The target was a DUF4166 domain-containing protein from Rhodobacterales.

Target sequence: MLYSRALGHTFSNLPEPLQAFHSVEDAVFYTGRVTVTHGSALTRRIAMSGGMPGKSGEMPISFRATRDDMSERWERNFDGHITRSRQWLHSDGVIAERVGTSVFLMEPRVDGDTLRIPITGLRGFGLPMPRAVLSSCEGIEGVTADGHITFDVHASLRGLGLIIRYRGTLQRAA

Starting binder sequence: LYERMRAAMKTPEEKALFNLFEMMADYLVENYPDIDIDALAANFGLDDDDDEDDPERRREKYLTLFARIFGPFFGKPF

Predicted starting complex, target first:
Amino acid sequence: MLYSRALGHTFSNLPEPLQAFHSVEDAVFYTGRVTVTHGSALTRRIAMSGGMPGKSGEMPISFRATRDDMSERWERNFDGHITRSRQWLHSDGVIAERVGTSVFLMEPRVDGDTLRIPITGLRGFGLPMPRAVLSSCEGIEGVTADGHITFDVHASLRGLGLIIRYRGTLQRAA
Amino acid sequence: LYERMRAAMKTPEEKALFNLFEMMADYLVENYPDIDIDALAANFGLDDDDDEDDPERRREKYLTLFARIFGPFFGKPF
């Protein structure tokens, strides 16, 4: 599994619902609710060019992840807008995620009962980008008292402010 | 193309985007001198007969590339 390989022995420190969420042996499927927030008209267009939804507000979401050898394909359905991505192990402790023309480098780590996934690198249009382009870009995953998955993801670029934030809950679908 | 787009920017966010283009171009020129900019630019329809490969020409090529990629985001031709 991709995240267990990236986290190594610390993967077992995650709450069991998060371990199950990231234990993609064949496929996993989750549904829930998400609140999507954009910064400005310009940053909304930038988010859309990266494959993210242009619609703001609270909406249903479904999530499907499938394993393909050493990688995972992710499909997030934001009320009909489908964001597809592929994730793979880039290097020791580093996951890469391709969304459209962008590749994000992520360094997941366990922090108490949460999984923190800061973005530490960006490659756009086949070009490496300076880290200074990133202002604050991180995903945080957790678990509710009822065992549902929580997520809170935001991305901001230097001088542009918020590109997109999406946060919500997911529960395993039958 | 780049100078026309830059002259048209009005909001702080639009100006910040162009400042990012300049930072990215400077970074690429300084840290990745071996990137074949002409090969990359061909994927975006740029036709450049200039064989000059000094840092200022490379910087100009990057800025033109970024203007081509992001031109559609502003909803008007440049």
């Amino acid at each position: 599994m991709l995240y267990s390989r990236a986290l190594g022995h610390t993967f077992s420190n995650l709450p069991e619902p998060l371990q199950a969420f990231h234990s993609v042996e064949d496929a996993v499927f989750y549904t829930g609710r998400v609140t999507v927030t954009h910064g400005s008209a310009l940053t909304r267009r930038i988010a859309m060019s990266g494959g993210m939804p242009g619609k703001s507000g609270e909406m249903p979401i479904s999530f499907r992840a499938t394993r393909d050898d050493m990688s995972e394909r992710w499909e997030r359905n934001f009320d009909g807008h489908i964001t597809r991505s592929r994730q793979w192990l880039h290097s020791d402790g580093v996951i890469a995620e391709r969304v459209g023309t962008s590749v994000f480098l992520m360094e997941p780590r366990v922090d108490g009962d949460t999984l923190r996934i800061p973005i530490t690198g960006l490659r756009g249009f086949g070009l490496p980008m300076p880290r200074a382009v990133l202002s604050s870009c991180e995903g945080i995953e957790g678990v509710t008292a009822d065992g549902h998955i929580t997520f809170d993801v935001h991305a901001s670029l230097r001088g542009l402010g918020l590109i997109i934030r999406y946060r919500g809950t997911l529960q395993r679908a039958a | 193309l780049y100078e026309r787009m830059r002259a048209a920017m009005k909001t702080p966010e639009e100006k910040a985007l162009f400042n990012l283009f300049e930072m990215m171009a400077d970074y690429l020129v300084e840290n990745y001198p071996d990137i074949d900019i002409d090969a990359l630019a061909a994927n975006f329809g740029l036709d450049d007969d200039d064989d000059e490969d000094d840092p200022e020409r490379r910087r100009e090529k990057y800025l033109t590339l970024f203007a081509r990629i992001f031109g559609p985001f502003f909803g008007k031709p440049f």

All structures described here, and every gain, loss or lack of change, were computed rather than measured.

The first variant changed the binder's glutamate 13 to aspartate and phenylalanine 73 to aspartate, and ranked far worse than the starting design, which remained the reference. Glu13 had rested against target Leu42, while Phe73 had covered target Ile46 and Ser49 and made a backbone hydrogen bond to Arg45. The new complex could not be placed reliably. Short, charged side chains probably suited this greasy surface poorly, though either mutation could have been responsible.

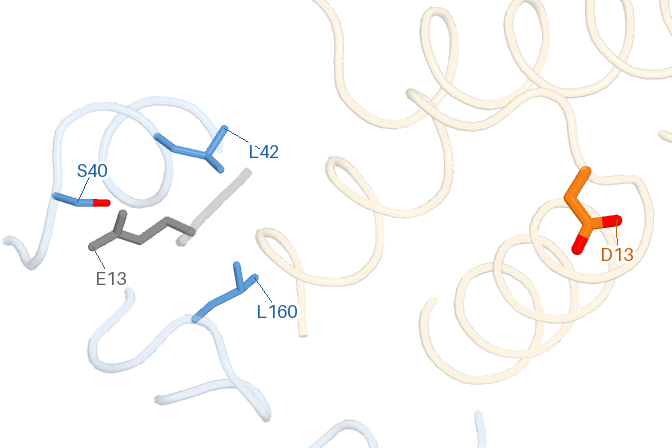
Glutamate 13 to aspartate near target Ser40, Leu42 and Leu160, overlaid on the reference pose, with the old side chain gray, the new one orange and target residues blue. In every panel, a dashed line is a polar contact in that particular model; the text counts only contacts that most of the models share.

Changing tyrosine 27 to glutamate, leucine 28 to phenylalanine and leucine 40 to aspartate had a strongly negative predicted effect. All three binder residues had lain along one target loop: Tyr27 on Met129 and Pro130, Leu28 on Leu127 and Pro128, and Leu40 on Leu127. No dependable pose emerged, plausibly because this nonpolar stretch offered nothing to compensate for burying carboxylates.

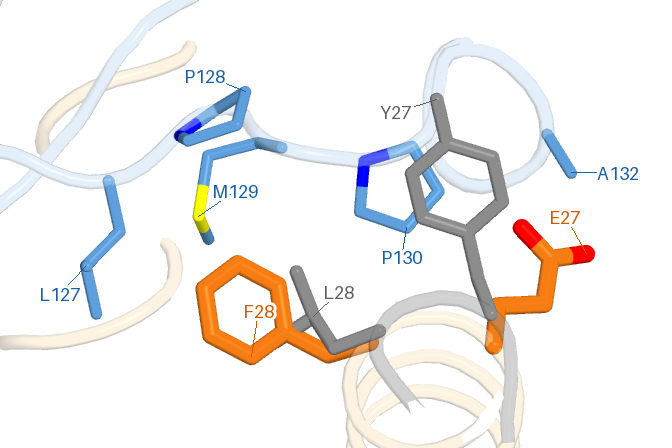
Tyrosine 27 to glutamate and leucine 28 to phenylalanine, with target Leu127, Pro128, Met129 and Pro130.

A variant combining leucine 17 to methionine, methionine 23 to valine and phenylalanine 70 to valine came out far behind in the prediction. In the reference, Leu17 met target Leu42 and Leu160, Met23 reached Ala132, Val133 and Arg158, and Phe70 touched Phe125. The replacements were all hydrophobic, yet the binder's placement became uncertain, suggesting that length and shape mattered too.

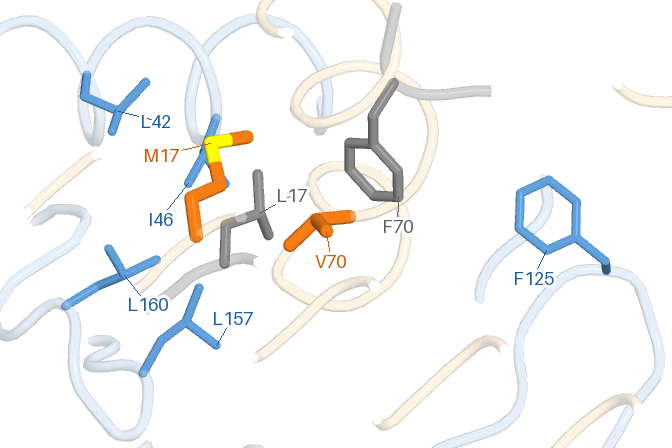
Leucine 17 to methionine and phenylalanine 70 to valine, with target Leu42, Ile46, Phe125 and Leu160.

Tyrosine 32 to leucine, paired with phenylalanine 73 to glutamate, was computed to be highly unfavorable and gave no trustworthy complex. The pair removed one binder ring from target Pro128 and another from Ile46 and Ser49. Glutamate might in principle have paired with target Arg45, but any such attraction was not enough to rescue this variant.

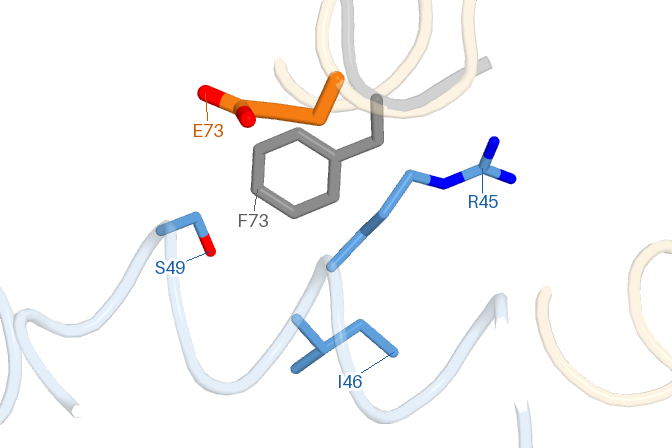
Phenylalanine 73 to glutamate, with target Arg45, Ile46 and Ser49.

Mutating tyrosine 27 to methionine, phenylalanine 73 to aspartate and phenylalanine 74 to threonine was predicted to be very harmful. The original rings had covered target Met129 and Pro130, Ile46 and Ser49, and Leu42, respectively. With no convincing pose to inspect, I could only infer that too much nonpolar surface had been given up at once.

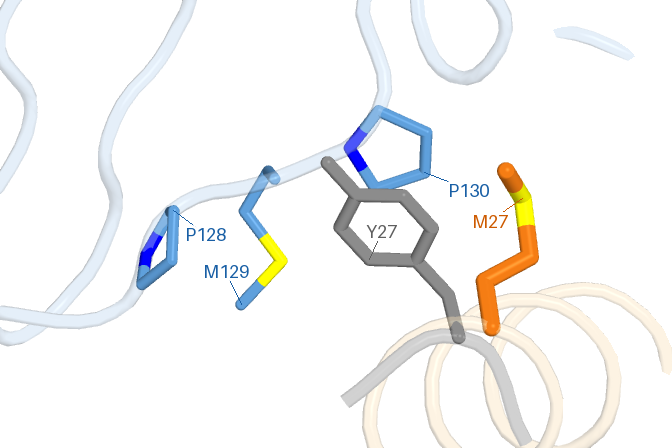
Tyrosine 27 to methionine, with target Pro128, Met129 and Pro130.

With leucine 65 to phenylalanine, the predicted effect was positive, and this variant became the reference. Leu65, on the binder's fourth helix, had only grazed target Leu127. The phenylalanine instead reached target Phe125, joining binder Phe44, Ile69 and Phe70 around that ring. The larger aromatic side chain probably completed a hydrophobic pocket for it.

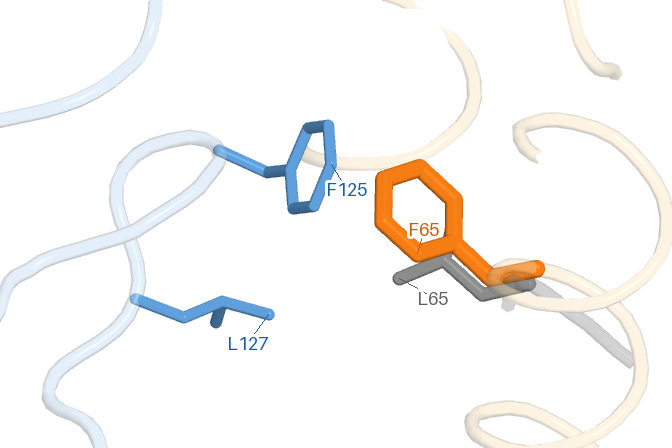
Leucine 65 to phenylalanine, with target Phe125 and Leu127.

Isoleucine 35 to aspartate, phenylalanine 66 to alanine and phenylalanine 70 to arginine together ranked far below the new reference. Binder Ile35 and Phe66 had flanked target Leu127, with Phe66 also touching Met129, and Phe70 had lain against Phe125. Introducing charges and removing a ring presumably spoiled the lining around this loop, and no reliable arrangement was found.

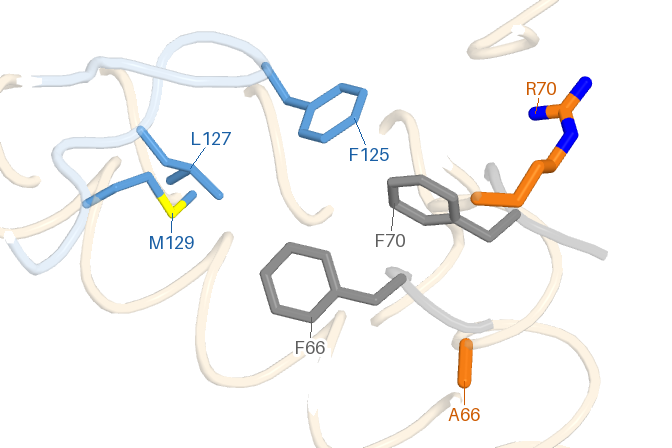
Phenylalanine 70 to arginine and phenylalanine 66 to alanine, overlaid on the reference pose, with target Phe125, Leu127 and Met129.

The combination of tyrosine 27 to leucine, isoleucine 35 to tryptophan and phenylalanine 73 to methionine also had a large negative predicted effect, leaving the pose unresolved. Tryptophan may have been too bulky where Ile35 met target Leu127. However, the binder's rings over target Met129 and Pro130 and over Arg45, Ile46 and Ser49 were replaced too, so the cause remained open.

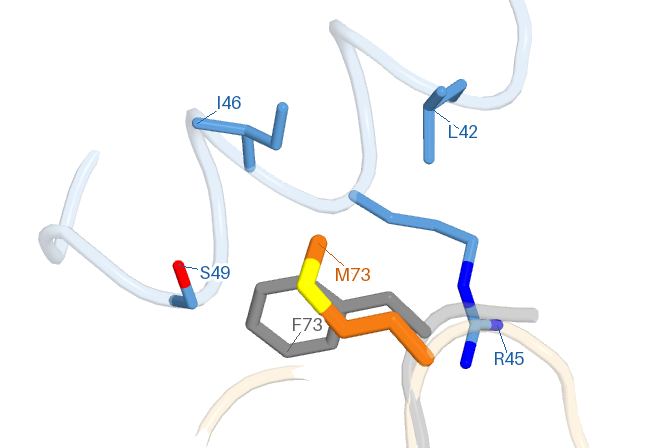
Phenylalanine 73 to methionine, with target Leu42, Arg45, Ile46 and Ser49.

Changing tyrosine 32 to glycine, phenylalanine 73 to glutamine and phenylalanine 74 to tyrosine was computed to be strongly unfavorable. None of the new residues kept a consistent contact, leaving their former partners, target Pro128, Arg45, Ile46, Ser49 and Leu42, without that cover. Binder Tyr62 and Phe66 also came away from target Leu127. New contacts from binder Leu20 to target Leu157 and from Tyr27 to Pro128 apparently could not compensate.

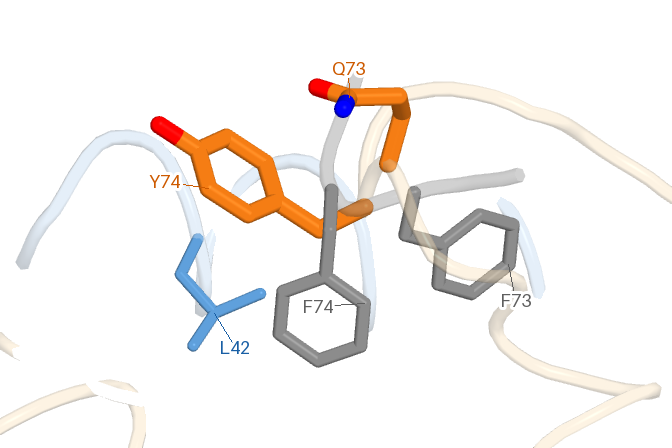
Phenylalanine 73 to glutamine and phenylalanine 74 to tyrosine near target Leu42, with the reference binder overlaid on the new pose.

Phenylalanine 66 to arginine alone put the design far behind in the prediction. The ring had sat against target Leu127 and Met129, and without it the complex could not be modelled with confidence. This single mutation showed how sensitive the position was, most likely because a guanidinium group is costly to bury among nonpolar side chains.

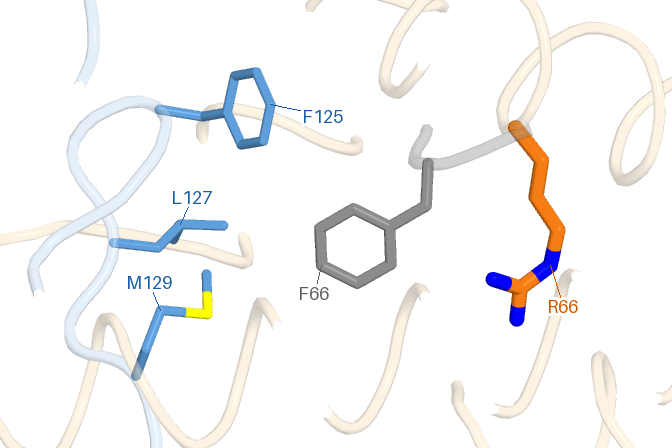
Phenylalanine 66 to arginine, overlaid on the reference pose, with target Phe125, Leu127 and Met129.

On its own, phenylalanine 73 to valine was predicted to be harmless, though no improvement, and was not kept. The binder shifted, and Val73 met target Leu122 instead of Arg45, Ile46 and Ser49. Binder Glu60 formed a salt bridge with target Arg45 and Glu13 a hydrogen bond with Ser40, while Met24 lost target Val133 and Leu28 lost Leu127. These exchanges seemed to balance, so an aromatic ring at position 73 was not indispensable.

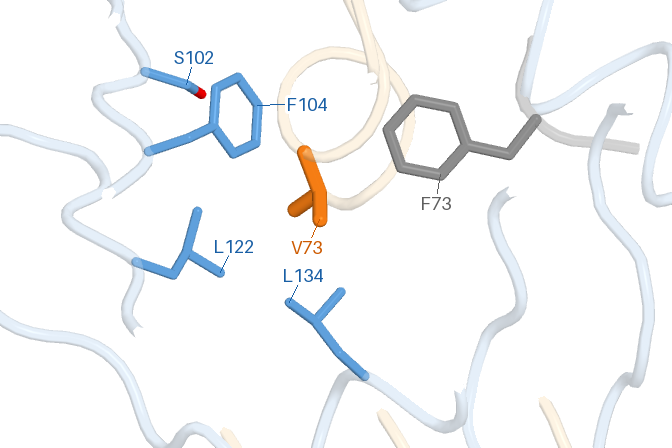
Phenylalanine 73 to valine near target Ser102, Phe104, Leu122 and Leu134, with the reference binder overlaid on the new pose.

Methionine 24 to glutamine ranked about level with the reference, which stayed in place. Met24, on the binder's second helix, had touched target Met129, Pro130 and Val133. Glutamine kept the first two, lost Val133 and hydrogen-bonded to the backbone of target Pro128. A polar group was probably tolerated here because it was uncharged and found a partner.

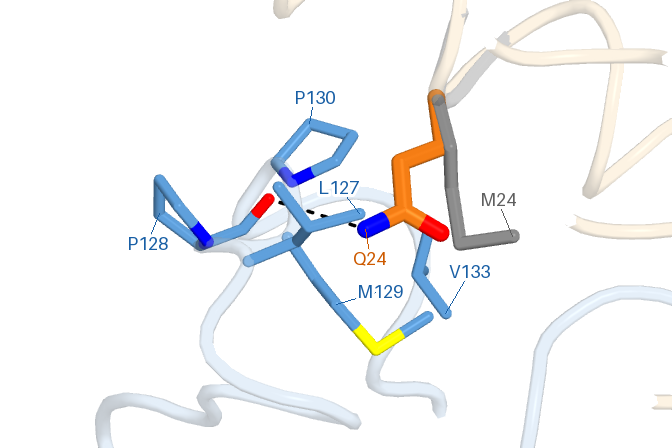
Methionine 24 to glutamine, with target Pro128, Met129, Pro130 and Val133.

Leucine 28 to alanine, phenylalanine 44 to serine and phenylalanine 65 to methionine were jointly predicted to be harmful. Ala28 no longer reached target Leu127 or Pro128, and neither Ser44 nor Met65 held on to Phe125. The binder moved, gaining contacts with target Ser40, Leu157 and Leu160, but its Tyr27 left Met129 and its Leu40 left Leu127. Thinner coverage of the Phe125 loop was the likely cost.

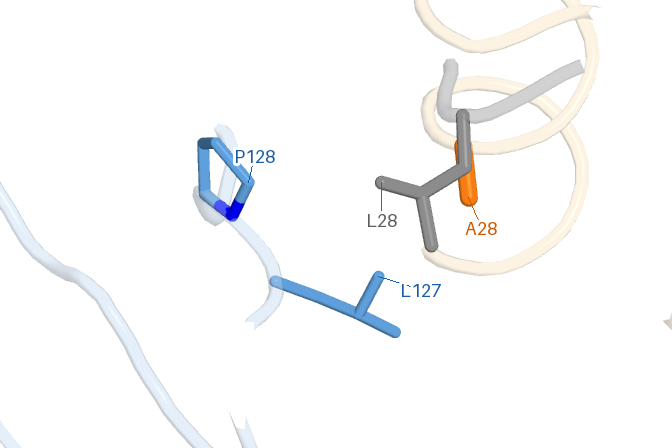
Leucine 28 to alanine, with target Leu127 and Pro128.

The predicted effect of phenylalanine 44 to leucine was neutral, and the mutation was not carried forward. Leucine still lay against target Phe125, suggesting that an aliphatic side chain could serve at this spot on the third helix. The pose did shift, with binder Met23 losing target Ala132 and Arg158 while Glu13 gained Ser40 and Leu160.

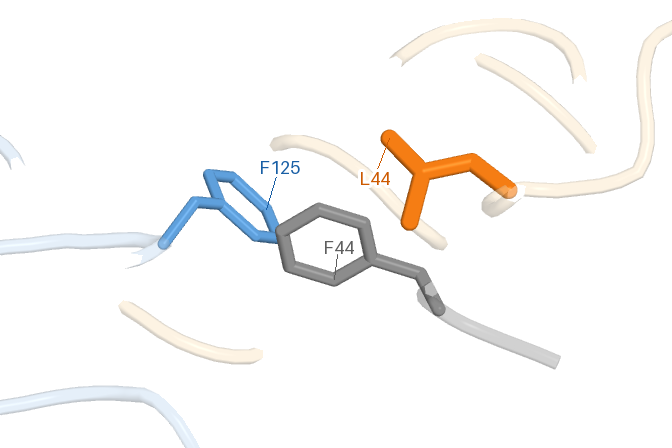
Phenylalanine 44 to leucine beside target Phe125, with the reference binder overlaid on the new pose.

A variant carrying aspartate 38 to asparagine, phenylalanine 44 to tyrosine and phenylalanine 73 to valine came out ahead in the prediction and became the reference. Binder residue 38 made no lasting target contact in either form, and Tyr44 kept a ring against target Phe125. This time Val73 stayed with target Arg45 and Ile46, retained the backbone hydrogen bond and touched Leu42 in place of Ser49. Binder Leu20 also gained target Leu157. Since valine alone had been neutral, the benefit presumably involved one or both of the other mutations.

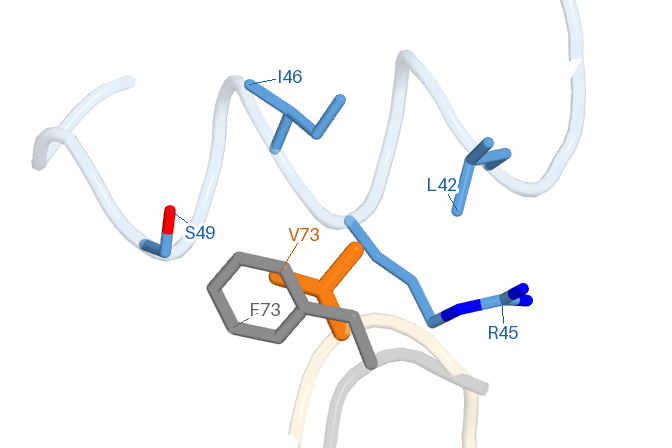
Phenylalanine 73 to valine, with target Leu42, Arg45, Ile46 and Ser49.

Adding phenylalanine 74 to leucine and proline 77 to aspartate was computed to be favorable, and both were carried into a new reference. Leu74 only brushed target Leu42, where the ring had made firmer contact, and binder residue 77 had no regular target partner before or after. Binder Ala16 lost target Gly159, Leu20 lost Leu160 and Val73 lost Leu42. The contacts did not explain the improvement, and neither mutation could be credited separately.

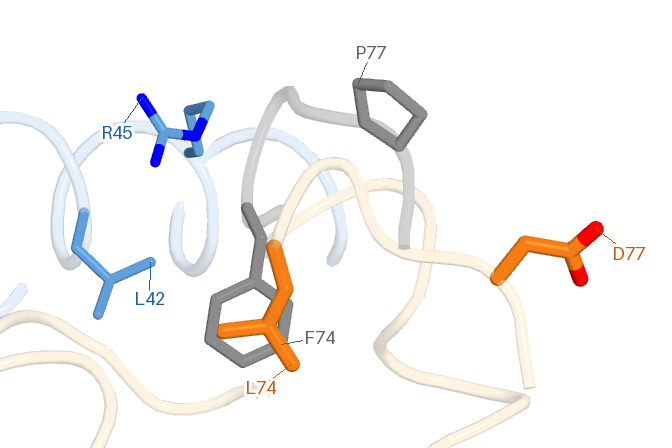
Phenylalanine 74 to leucine and proline 77 to aspartate, with target Leu42 and Arg45.

Glutamate 14 to methionine ranked worse and was dropped. Both side chains merely skimmed target Leu42, so the added hydrophobicity bought no real packing. Binder Leu17 lost target Ile46, although Glu13, Ala16 and Leu20 gained Ser40, Gly159 and Val133, respectively. These changes gave no clear reason for the decline, but a charged residue may simply have suited this peripheral position better.

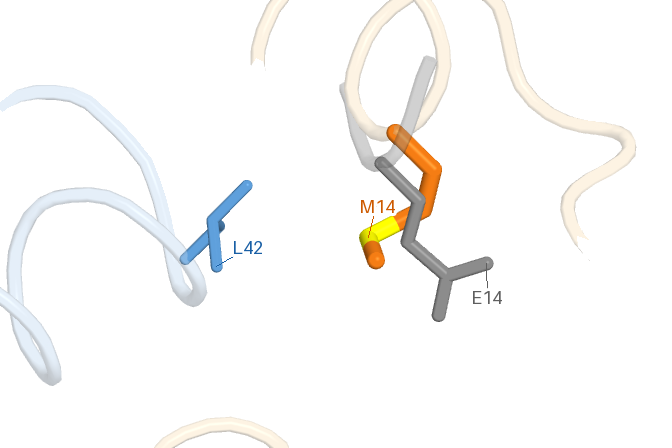
Glutamate 14 to methionine, with target Leu42.

Leucine 17 to valine came out roughly even in the prediction, leaving the reference unchanged. Leu17 had bridged target Leu42, Ile46 and Leu160, whereas the shorter valine reached only Leu160. Binder Glu13 picked up Leu160 and a hydrogen bond to target Ser40, and Ala16 regained Gly159, which may have offset the loss.

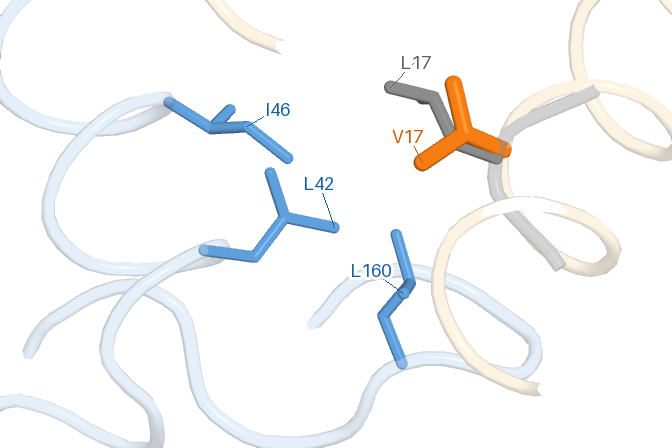
Leucine 17 to valine, with target Leu42, Ile46 and Leu160.

The best design overall therefore carried aspartate 38 to asparagine, phenylalanine 44 to tyrosine, leucine 65 to phenylalanine, phenylalanine 73 to valine, phenylalanine 74 to leucine and proline 77 to aspartate. It ranked far better than the start, and its interface was predicted with confidence.

Final binder sequence: LYERMRAAMKTPEEKALFNLFEMMADYLVENYPDIDINALAANYGLDDDDDEDDPERRREKYLTFFARIFGPVLGKDF

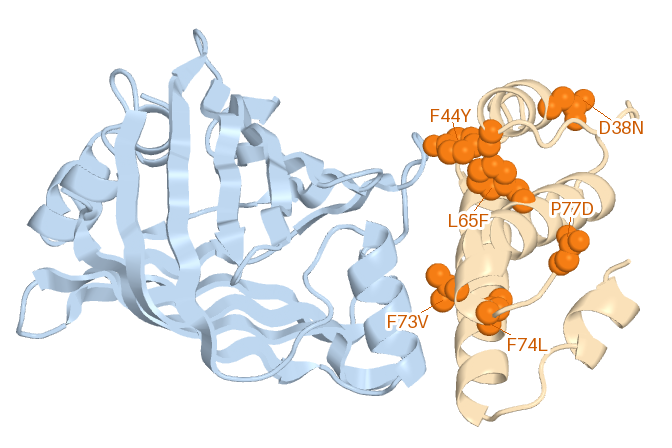
The whole final complex, with the target pale blue, the binder pale orange and side chains that differ from the start as orange spheres.

The predictions favored, above all, a close-fitting hydrophobic cradle for the target loop from Phe125 to Pro130. Target Phe125 was enclosed by binder Tyr44, Phe65, Ile69 and Phe70. Phenylalanine at position 65 gave the only gain traceable to a single mutation, while position 44 accommodated phenylalanine, tyrosine or leucine. Target Leu127 was held by the nonpolar Leu28, Ile35, Leu40 and Phe66, and the binder's Tyr27 and Tyr32 laid their rings along Pro128 to Pro130.

Beside this core, binder Leu17, Leu20, Met23 and Met24 supplied medium-sized hydrophobic side chains to a surface including target Leu42, Ile46, Val133, Leu157 and Leu160. There was some latitude here, with valine tolerated at 17 and a hydrogen-bonding glutamine at 24. Near target Arg45 and Leu42, valine at binder position 73 and leucine at 74 sufficed, with the Val73 backbone hydrogen-bonding to Arg45.

The predictions argued against charge in the cradle, most directly at binder position 66, and against shrinking several of its side chains together. Acidic or polar residues at 73 appeared only in much poorer variants, though always alongside other mutations. Nor did the predictions reward methionine at the peripheral position 14; added hydrophobic bulk was favored where it actually reached a nonpolar partner.